# Recognition of ribosomal protein eL18 by a minibinder

The target is large ribosomal subunit protein eL18 from unclassified Candidatus Micrarchaeota, possibly a single domain of it: MVKKGPENIQTRKLAANLEATGRKNKSGLWERVASILNKPSRSRCEVNLDRLDKITKEGDTAVVAGKILGNGALTHKLTIAYWKASASALEKIKASGSKAMTLAEMAEKNPKGSKTILVK

The starting design is a 71-residue minibinder: GPYYDRPVSPAERAEALRIAREVFPDRDDIDEAEVVPAPSPGNLFVDLPDGWVLALAAEGDTYEPGPFRVA

Predicted complex (target, then binder):
């Protein structure tokens, strides 16, 4: 049994919001993200910029169902949505000319989750 | 609360794979897919071995804009 805390409540609220977005817009992507966020935190990915760079191409939109860490660099421009990101990761993303936003912000701008790669 | 998998019946799995074959007519690995419940009641995910995912509504219809890829 996972013990509840204030941070888990905020994540569950985010997951509920994304689930609702997925239902309303018939988006499997946002339902899958909601499913991941509702699992224990150990099930959420921690992805470094090196890995993110390897699995994407110039102009891709990546939805990270987890935390972005700052090791490595991006060699092409991305649009990236995340649950959490280290300060160093955000600085490097900005320096690469890429865009970063939260999952909630991406769901508002792209409610169907079209043309995205889900990173988990 | 903990989240746990709801059982997916053999009939639900069979219907999900039938639809997946229609969406991916050139694939020969559909039988290897995992079929798991989605958060919305009655909805399912079909997870293919290469990371492609098909989301299905309770009535067996596919979600739009269609399948997505997990990496």
């Amino acid at each position: 049994m996972v013990k509840k805390g204030p941070e888990n409540i905020q994540t569950r609220k985010l997951a509920a919001n994304l689930e609702a977005t997925g239902r309303k817009n018939k988006s499997g992507l946002w339902e899958r993200v909601a499913s991941i966020l509702n699992k224990p935190s150990r099930s959420r990915c921690e992805v470094n910029l090196d890995r993110l760079d390897k699995i994407t191409k110039e102009g891709d939109t990546a939805v990270v169902a987890g935390k972005i860490l700052g090791n490595g660099a991006l060699t092409h421009k991305l649009t990236i949505a995340y649950w959490k990101a280290s300060a160093s990761a955000l600085e490097k993303i900005k320096a690469s000319g890429s865009k970063a936003m939260t999952l909630a912000e991406m769901a508002e701008k792209n409610p169907k989750g079209s043309k995205t790669i889900l990173v988990k | 609360g903990p989240y746990y998998d709801r059982p997916v019946s053999p009939a639900e799995r069979a219907e999900a794979l039938r639809i997946a074959r229609e969406v991916f007519p050139d694939r020969d690995d559909i039988d290897e897919a995992e079929v798991v419940p989605a958060p919305s009641p009655g909805n399912l995910f079909v997870d293919l071995p290469d990371g492609w995912v098909l989301a299905l509504a309770a009535e067996g219809d596919t979600y739009e804009p269609g399948p997505f890829r997990v990496a």

The site combines a helical face, carrying target G28, L29, E31 and R32, with the neighboring K26 loop and a strand around L118. Binder F45, Y63 and F68 lie against the helix, and the binder's fourth strand pairs with the target strand through backbone hydrogen bonds.

Nothing here has been assayed; all structures and binding effects are model predictions. Each step makes replacements in the parent sequence, the best design up to that point, and is compared with it.

## The helical face

The first step makes three replacements: N to D at position 43, A to F at position 55 and Y to H at position 63. The modeled complex suggests much tighter binding. On the binder's third strand, A55 only grazes target G28, whereas F55 covers target K26, S27, G28 and E31. It takes this patch over from binder Y63, as H63 has no lasting contact. Glycine leaves room for a ring to approach the backbone, so F55 plausibly drives the gain, though it is not tested alone. Meanwhile, binder D43 trades a hydrogen bond to target E31 for a meeting of like charges, and binder E64 and P65 lose contacts. This variant becomes the parent sequence.

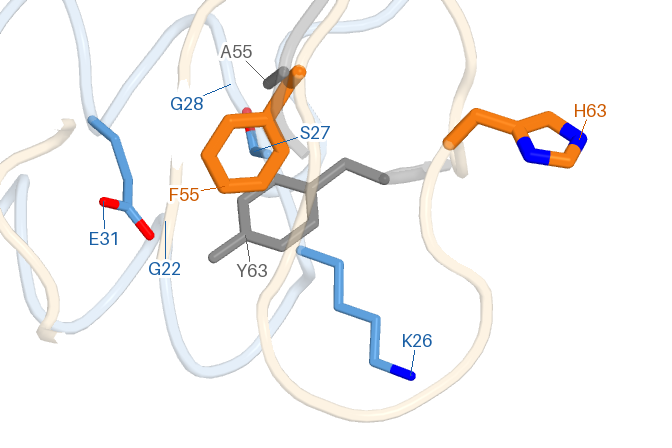
Y to H at position 63 and A to F at position 55, with old side chains gray, new ones orange, and target G22, K26, S27, G28 and E31 blue. These views use one predicted model apiece and draw its polar contacts as dashes; a bond that most other predictions lack is treated as absent in the text.

The next variant carries E to D at position 59, F to L at position 68 and R to K at position 69; predicted affinity falls sharply. In the parent sequence, binder F68 rests on target G28, L29 and R32, binder R69 lies against target I117, and binder E59 skims target K26. The variant cannot be placed reliably, so a cost from losing the ring is only an inference.

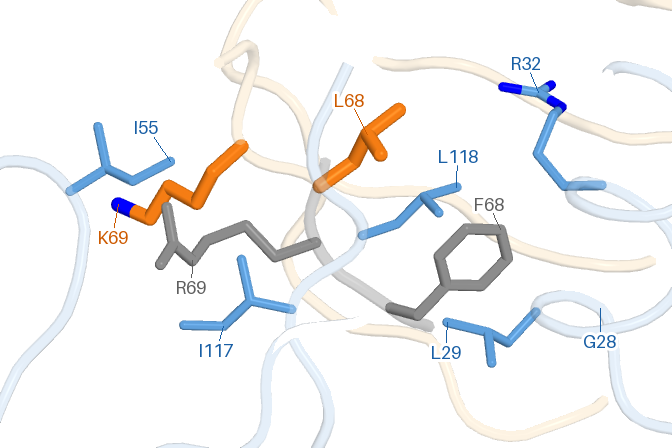
R to K at position 69 and F to L at position 68, overlaid on the parent pose near target G28, R32 and I117.

With F to Y at position 55 and G to Y at position 60, the predicted interaction suffers. Binder Y55 covers the same patch and adds a hydrogen bond to target E31, while binder F68 gains contact with target L118. Binder loop residue G60 brushes target K26, but Y60 finds no steady partner. These contacts do not explain the loss.

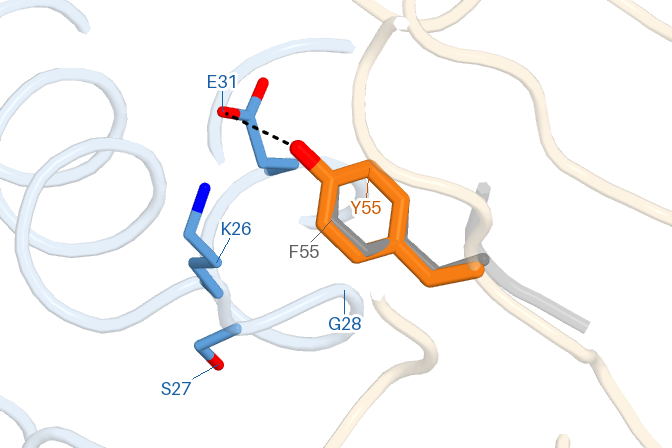
F to Y at position 55 beside target K26, S27, G28 and E31.

The model suggests that D to N at position 47, F to M at position 55 and R to Y at position 69 together loosen binding greatly. No dependable pose emerges. Neutral asparagine cannot keep the salt bridge from binder D47 to target R32, and flexible methionine lacks the flat face that binder F55 presents to target G28. Either could contribute.

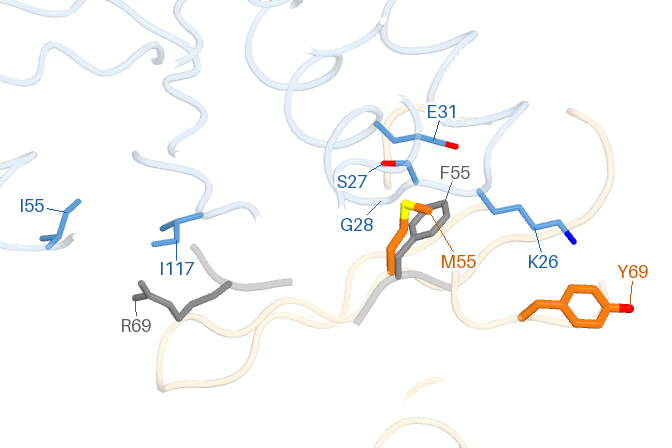
F to M at position 55 and R to Y at position 69, overlaid on the parent pose near target G28, E31 and I117.

For E to D at position 64 with F to Q at position 68, computed affinity is much lower, and the binding geometry is uncertain. Binder E64 has only marginal contact with target K26, so the likelier cause is a polar amide replacing the ring that covers target G28, L29 and R32.

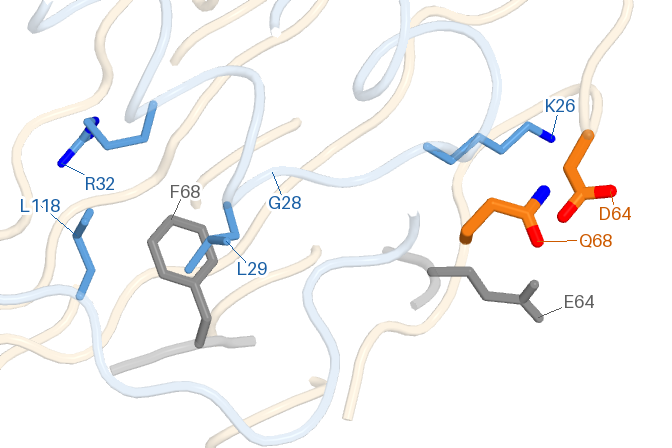
F to Q at position 68 and E to D at position 64, overlaid on the parent pose near target K26, G28, L29 and R32.

The next step combines S to L at position 40 with F to L at positions 55 and 68. The modeled interaction suffers badly, leaving no trustworthy pose. Binder loop residue S40 touches target R23 and hydrogen-bonds to target E31. Leucine lacks its hydroxyl, and its branched shape may also be a poor substitute for the rings on the helix.

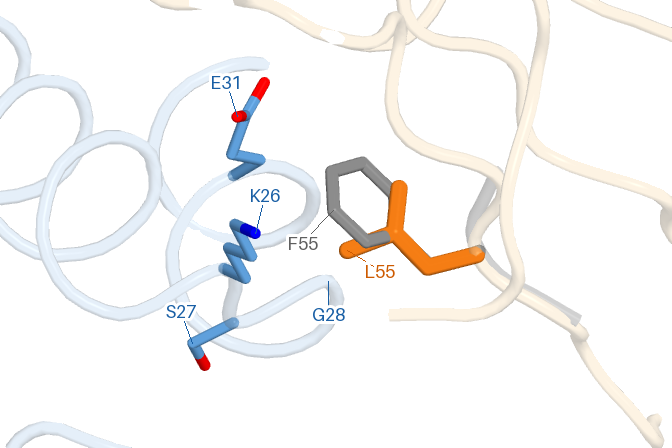
F to L at position 55, overlaid on the parent pose beside target K26, S27, G28 and E31.

## Around target E31, K26 and K112

Modeling suggests that P to F at position 2 and D to N at position 43 tighten binding greatly. Neither residue at binder position 2 holds a contact with the target. Restoring binder N43 removes a negative charge beside target E31 and recovers the hydrogen bond, the more direct explanation for the gain. Binder E59 and E64 also form salt bridges with target K26. Both replacements are carried forward.

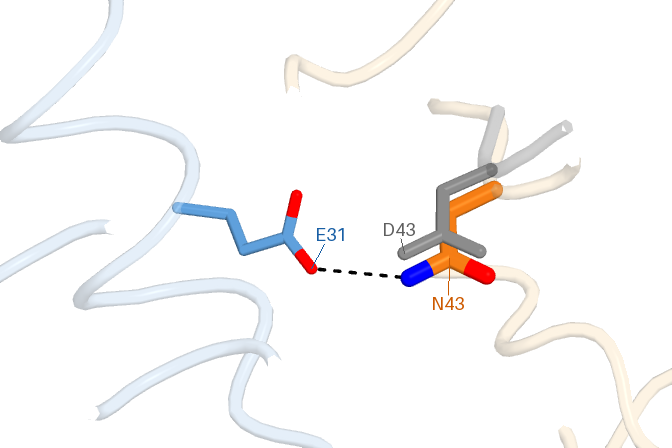
D to N at position 43 beside target E31.

A variant with F to A at position 55, A to L at position 57 and R to N at position 69 has far lower predicted affinity. Its placement is unresolved. Alanine probably leaves the patch around target G28 uncovered, and leucine may crowd the spot where binder A57 meets target K26.

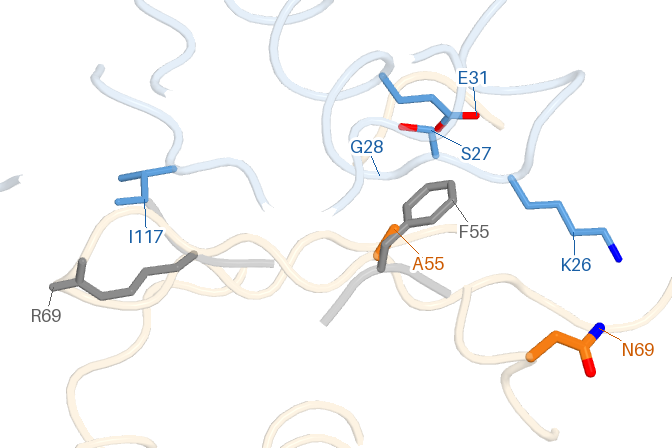
F to A at position 55 and R to N at position 69, with target K26, G28, E31 and I117.

With E to R at position 59 and E to W at position 64, the computed interaction suffers heavily. Both binder glutamates pair with target K26 in the parent sequence. Binder R59 instead brings a positive charge near that lysine, and W64 makes no persistent contact. Attraction apparently gives way to repulsion.

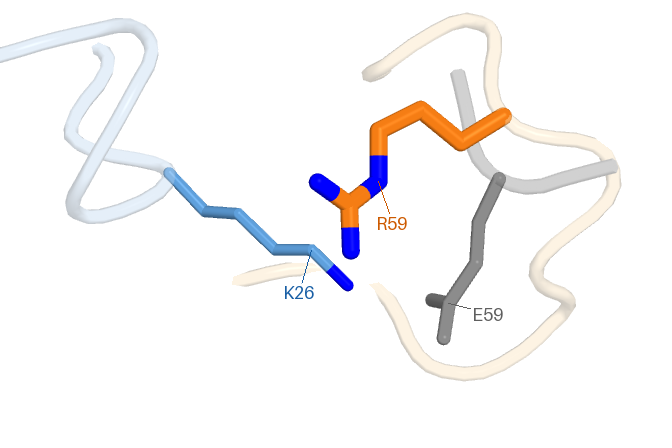
E to R at position 59 beside target K26.

The modeled complex suggests that H to Y at position 63 and G to D at position 66 tighten binding. Binder Y63, like the histidine it replaces, has no steady hold on the target. Where binder G66 had no regular partner, D66 accepts a hydrogen bond from the backbone of target G28 and forms a salt bridge with target K112, which probably explains the gain. Binder E64 also settles against target K26. Both replacements enter the parent sequence.

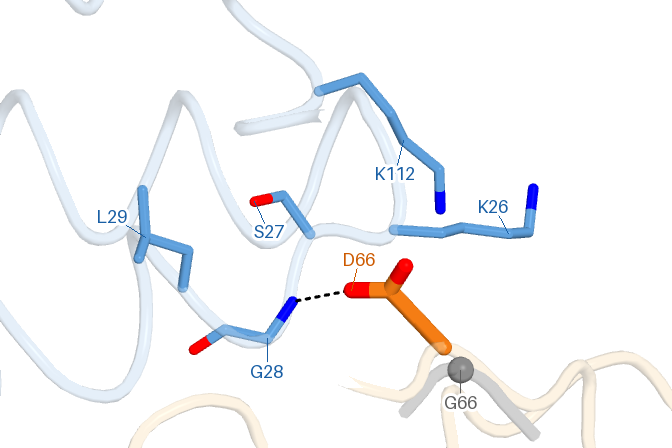
G to D at position 66 among target K26, S27, G28, L29 and K112.

## The paired strands and the adjoining helix

For F to A at position 45 with V to K at position 70, predicted affinity drops steeply, and no reliable complex results. Binder F45 spans target G28, E31 and R32, a reach alanine lacks. Binder V70 nestles against target L118 and K120, so lysine there could both spoil nonpolar contact and meet a like charge.

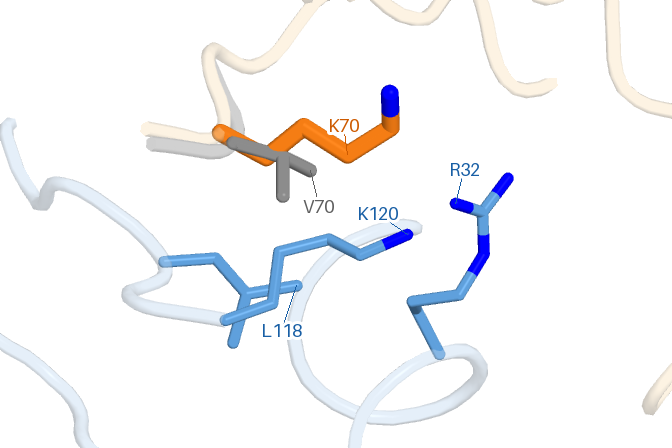
V to K at position 70 near target R32, L118 and K120.

The next replacements are P to E at position 39, D to N at position 47 and V to N at position 70. The predicted interaction suffers severely, and the pose is in doubt. Binder P39 sits against target E19, E31 and S35, an acidic setting likely to repel glutamate. The asparagines would also remove the salt bridge to target R32 and put a polar group against target L118.

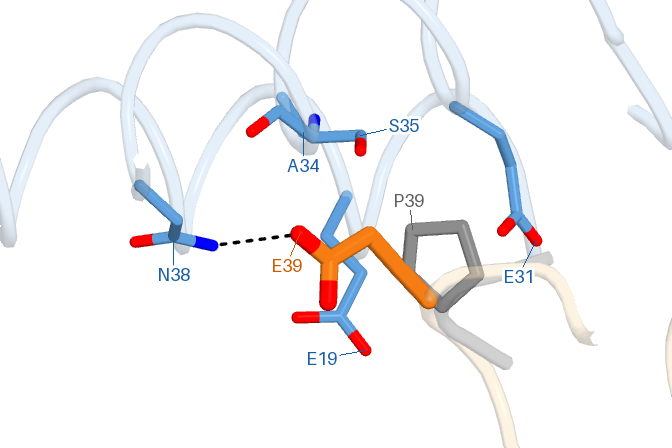
P to E at position 39 near target E19, E31 and S35.

The model suggests that D to T at position 66, F to W at position 68 and A to G at position 71 loosen binding greatly. Binder T66 loses the links to target G28 and K112, and binder W68 exchanges contact with target L29 for L118. Binder G71 keeps its backbone bond to target L118 but gives up alanine's contacts with target R51, I55 and K120. Binder R69 loses its backbone bond too, suggesting that the strand pairing frays.

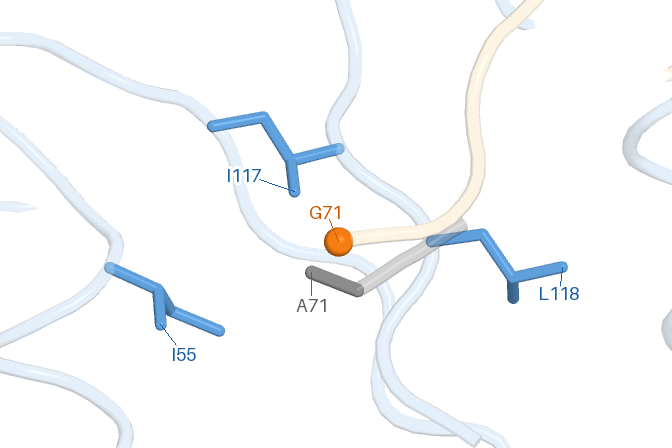
A to G at position 71 beside target I55, I117 and L118.

Another variant carries F to Y at position 55, R to Y at position 69 and A to L at position 71; computed affinity decreases. The strand pairing survives, and binder L71 gains contact with target I117 while losing the hydrogen bond to target R51. Binder Y55 again bonds to target E31. That bond may not repay the cost of stripping water from the hydroxyl, although Y55 is never tested alone.

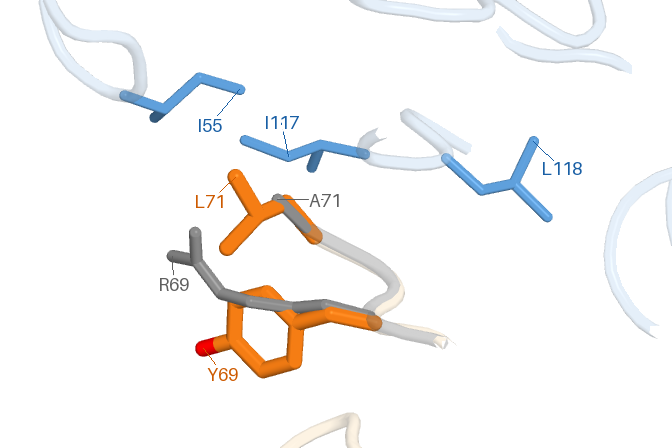
A to L at position 71 and R to Y at position 69 beside target I55, I117 and L118.

With P to N at position 39 and F to Y at position 68, the modeled interaction suffers greatly. Binder N39 only skims target E19, E31 and S35, where proline fits closely. Binder Y68 gains a hydrogen bond to the backbone of target G28 but loses contact with target R32. The lost packing seems to outweigh the new bond.

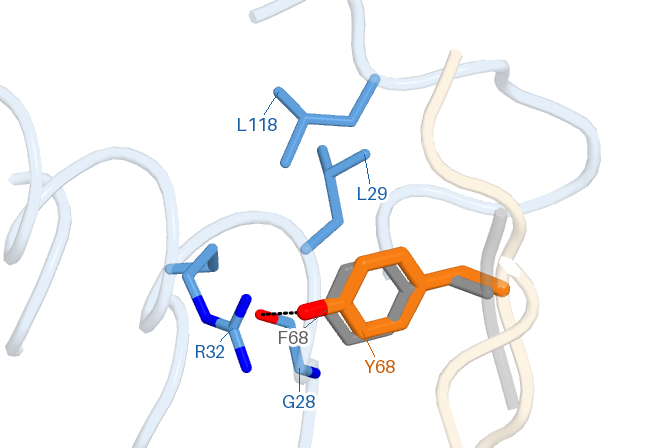
F to Y at position 68 beside target G28, L29, R32 and L118.

Modeling suggests that P to A at position 37, F to P at position 55 and E to V at position 64 loosen binding sharply. The variant has no credible pose. Binder P37 has no stable target contact to lose. Proline at position 55, however, removes the ring and may distort the binder's strand, while valine removes an acid beside target K26.

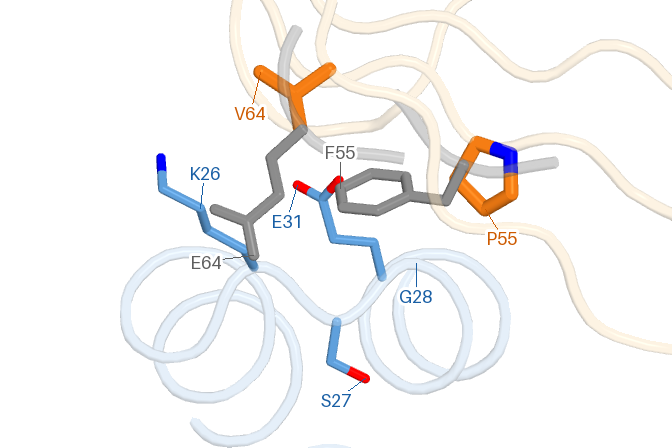
F to P at position 55 and E to V at position 64 near target K26, S27, G28 and E31.

For A to N at position 57, E to D at position 64 and R to I at position 69, predicted affinity is lower. Binder N57 still touches target K26, and binder D64 forms a salt bridge with that lysine in place of glutamate's packing. Binder I69 keeps the backbone bond to target L118 and adds contact with target I117. Nothing in these contacts clearly accounts for the decline.

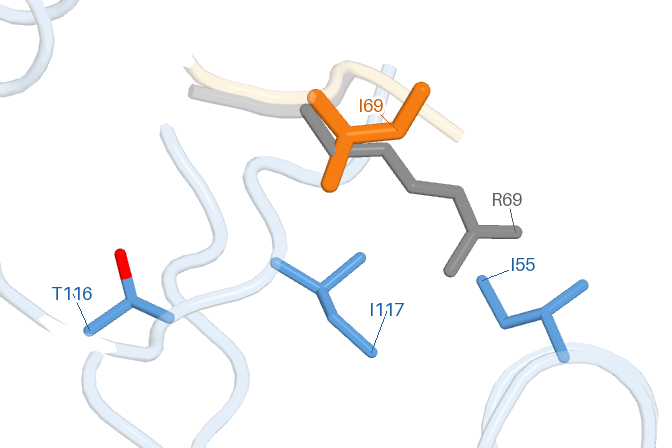
R to I at position 69 near target I55, T116 and I117.

## The interface as a whole

The best design comes from the tenth step and is predicted to bind far better than the start. Its net replacements are P to F at position 2, A to F at position 55 and G to D at position 66.

Its sequence is: GFYYDRPVSPAERAEALRIAREVFPDRDDIDEAEVVPAPSPGNLFVDLPDGWVLFLAAEGDTYEPDPFRVA

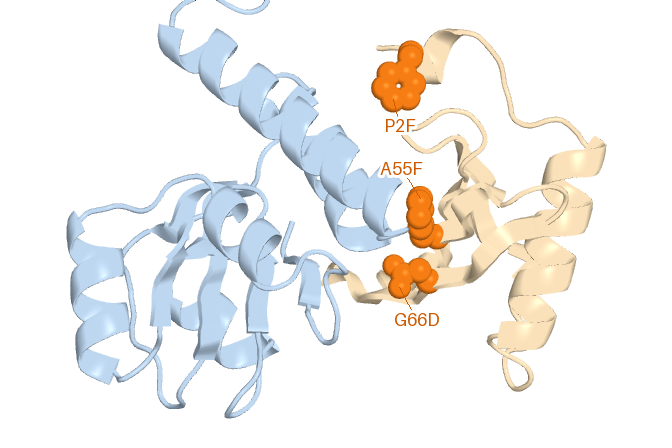
The final complex, with the target pale blue, the binder pale orange and side chains that differ from the start as orange spheres.

Because every step combines replacements, preferences at single positions remain inferences. The predictions favor phenylalanines at binder positions 45, 55 and 68, gathered around target G28. Around them, they favor acids facing the target's basic residues: binder D47 at target R32, binder E59 and E64 at target K26, and binder D66 at target K112. Near target E31, they favor neutral binder residues, with P39 for packing and S40 and N43 for hydrogen bonds. Compact, nonpolar binder V70 and A71 suit the strand pairing.

The predictions argue against like charges beside target E31 or K26, charged or polar residues at binder position 70, and smaller, bulkier or more polar substitutes for the central phenylalanines, even when these offer an extra hydrogen bond.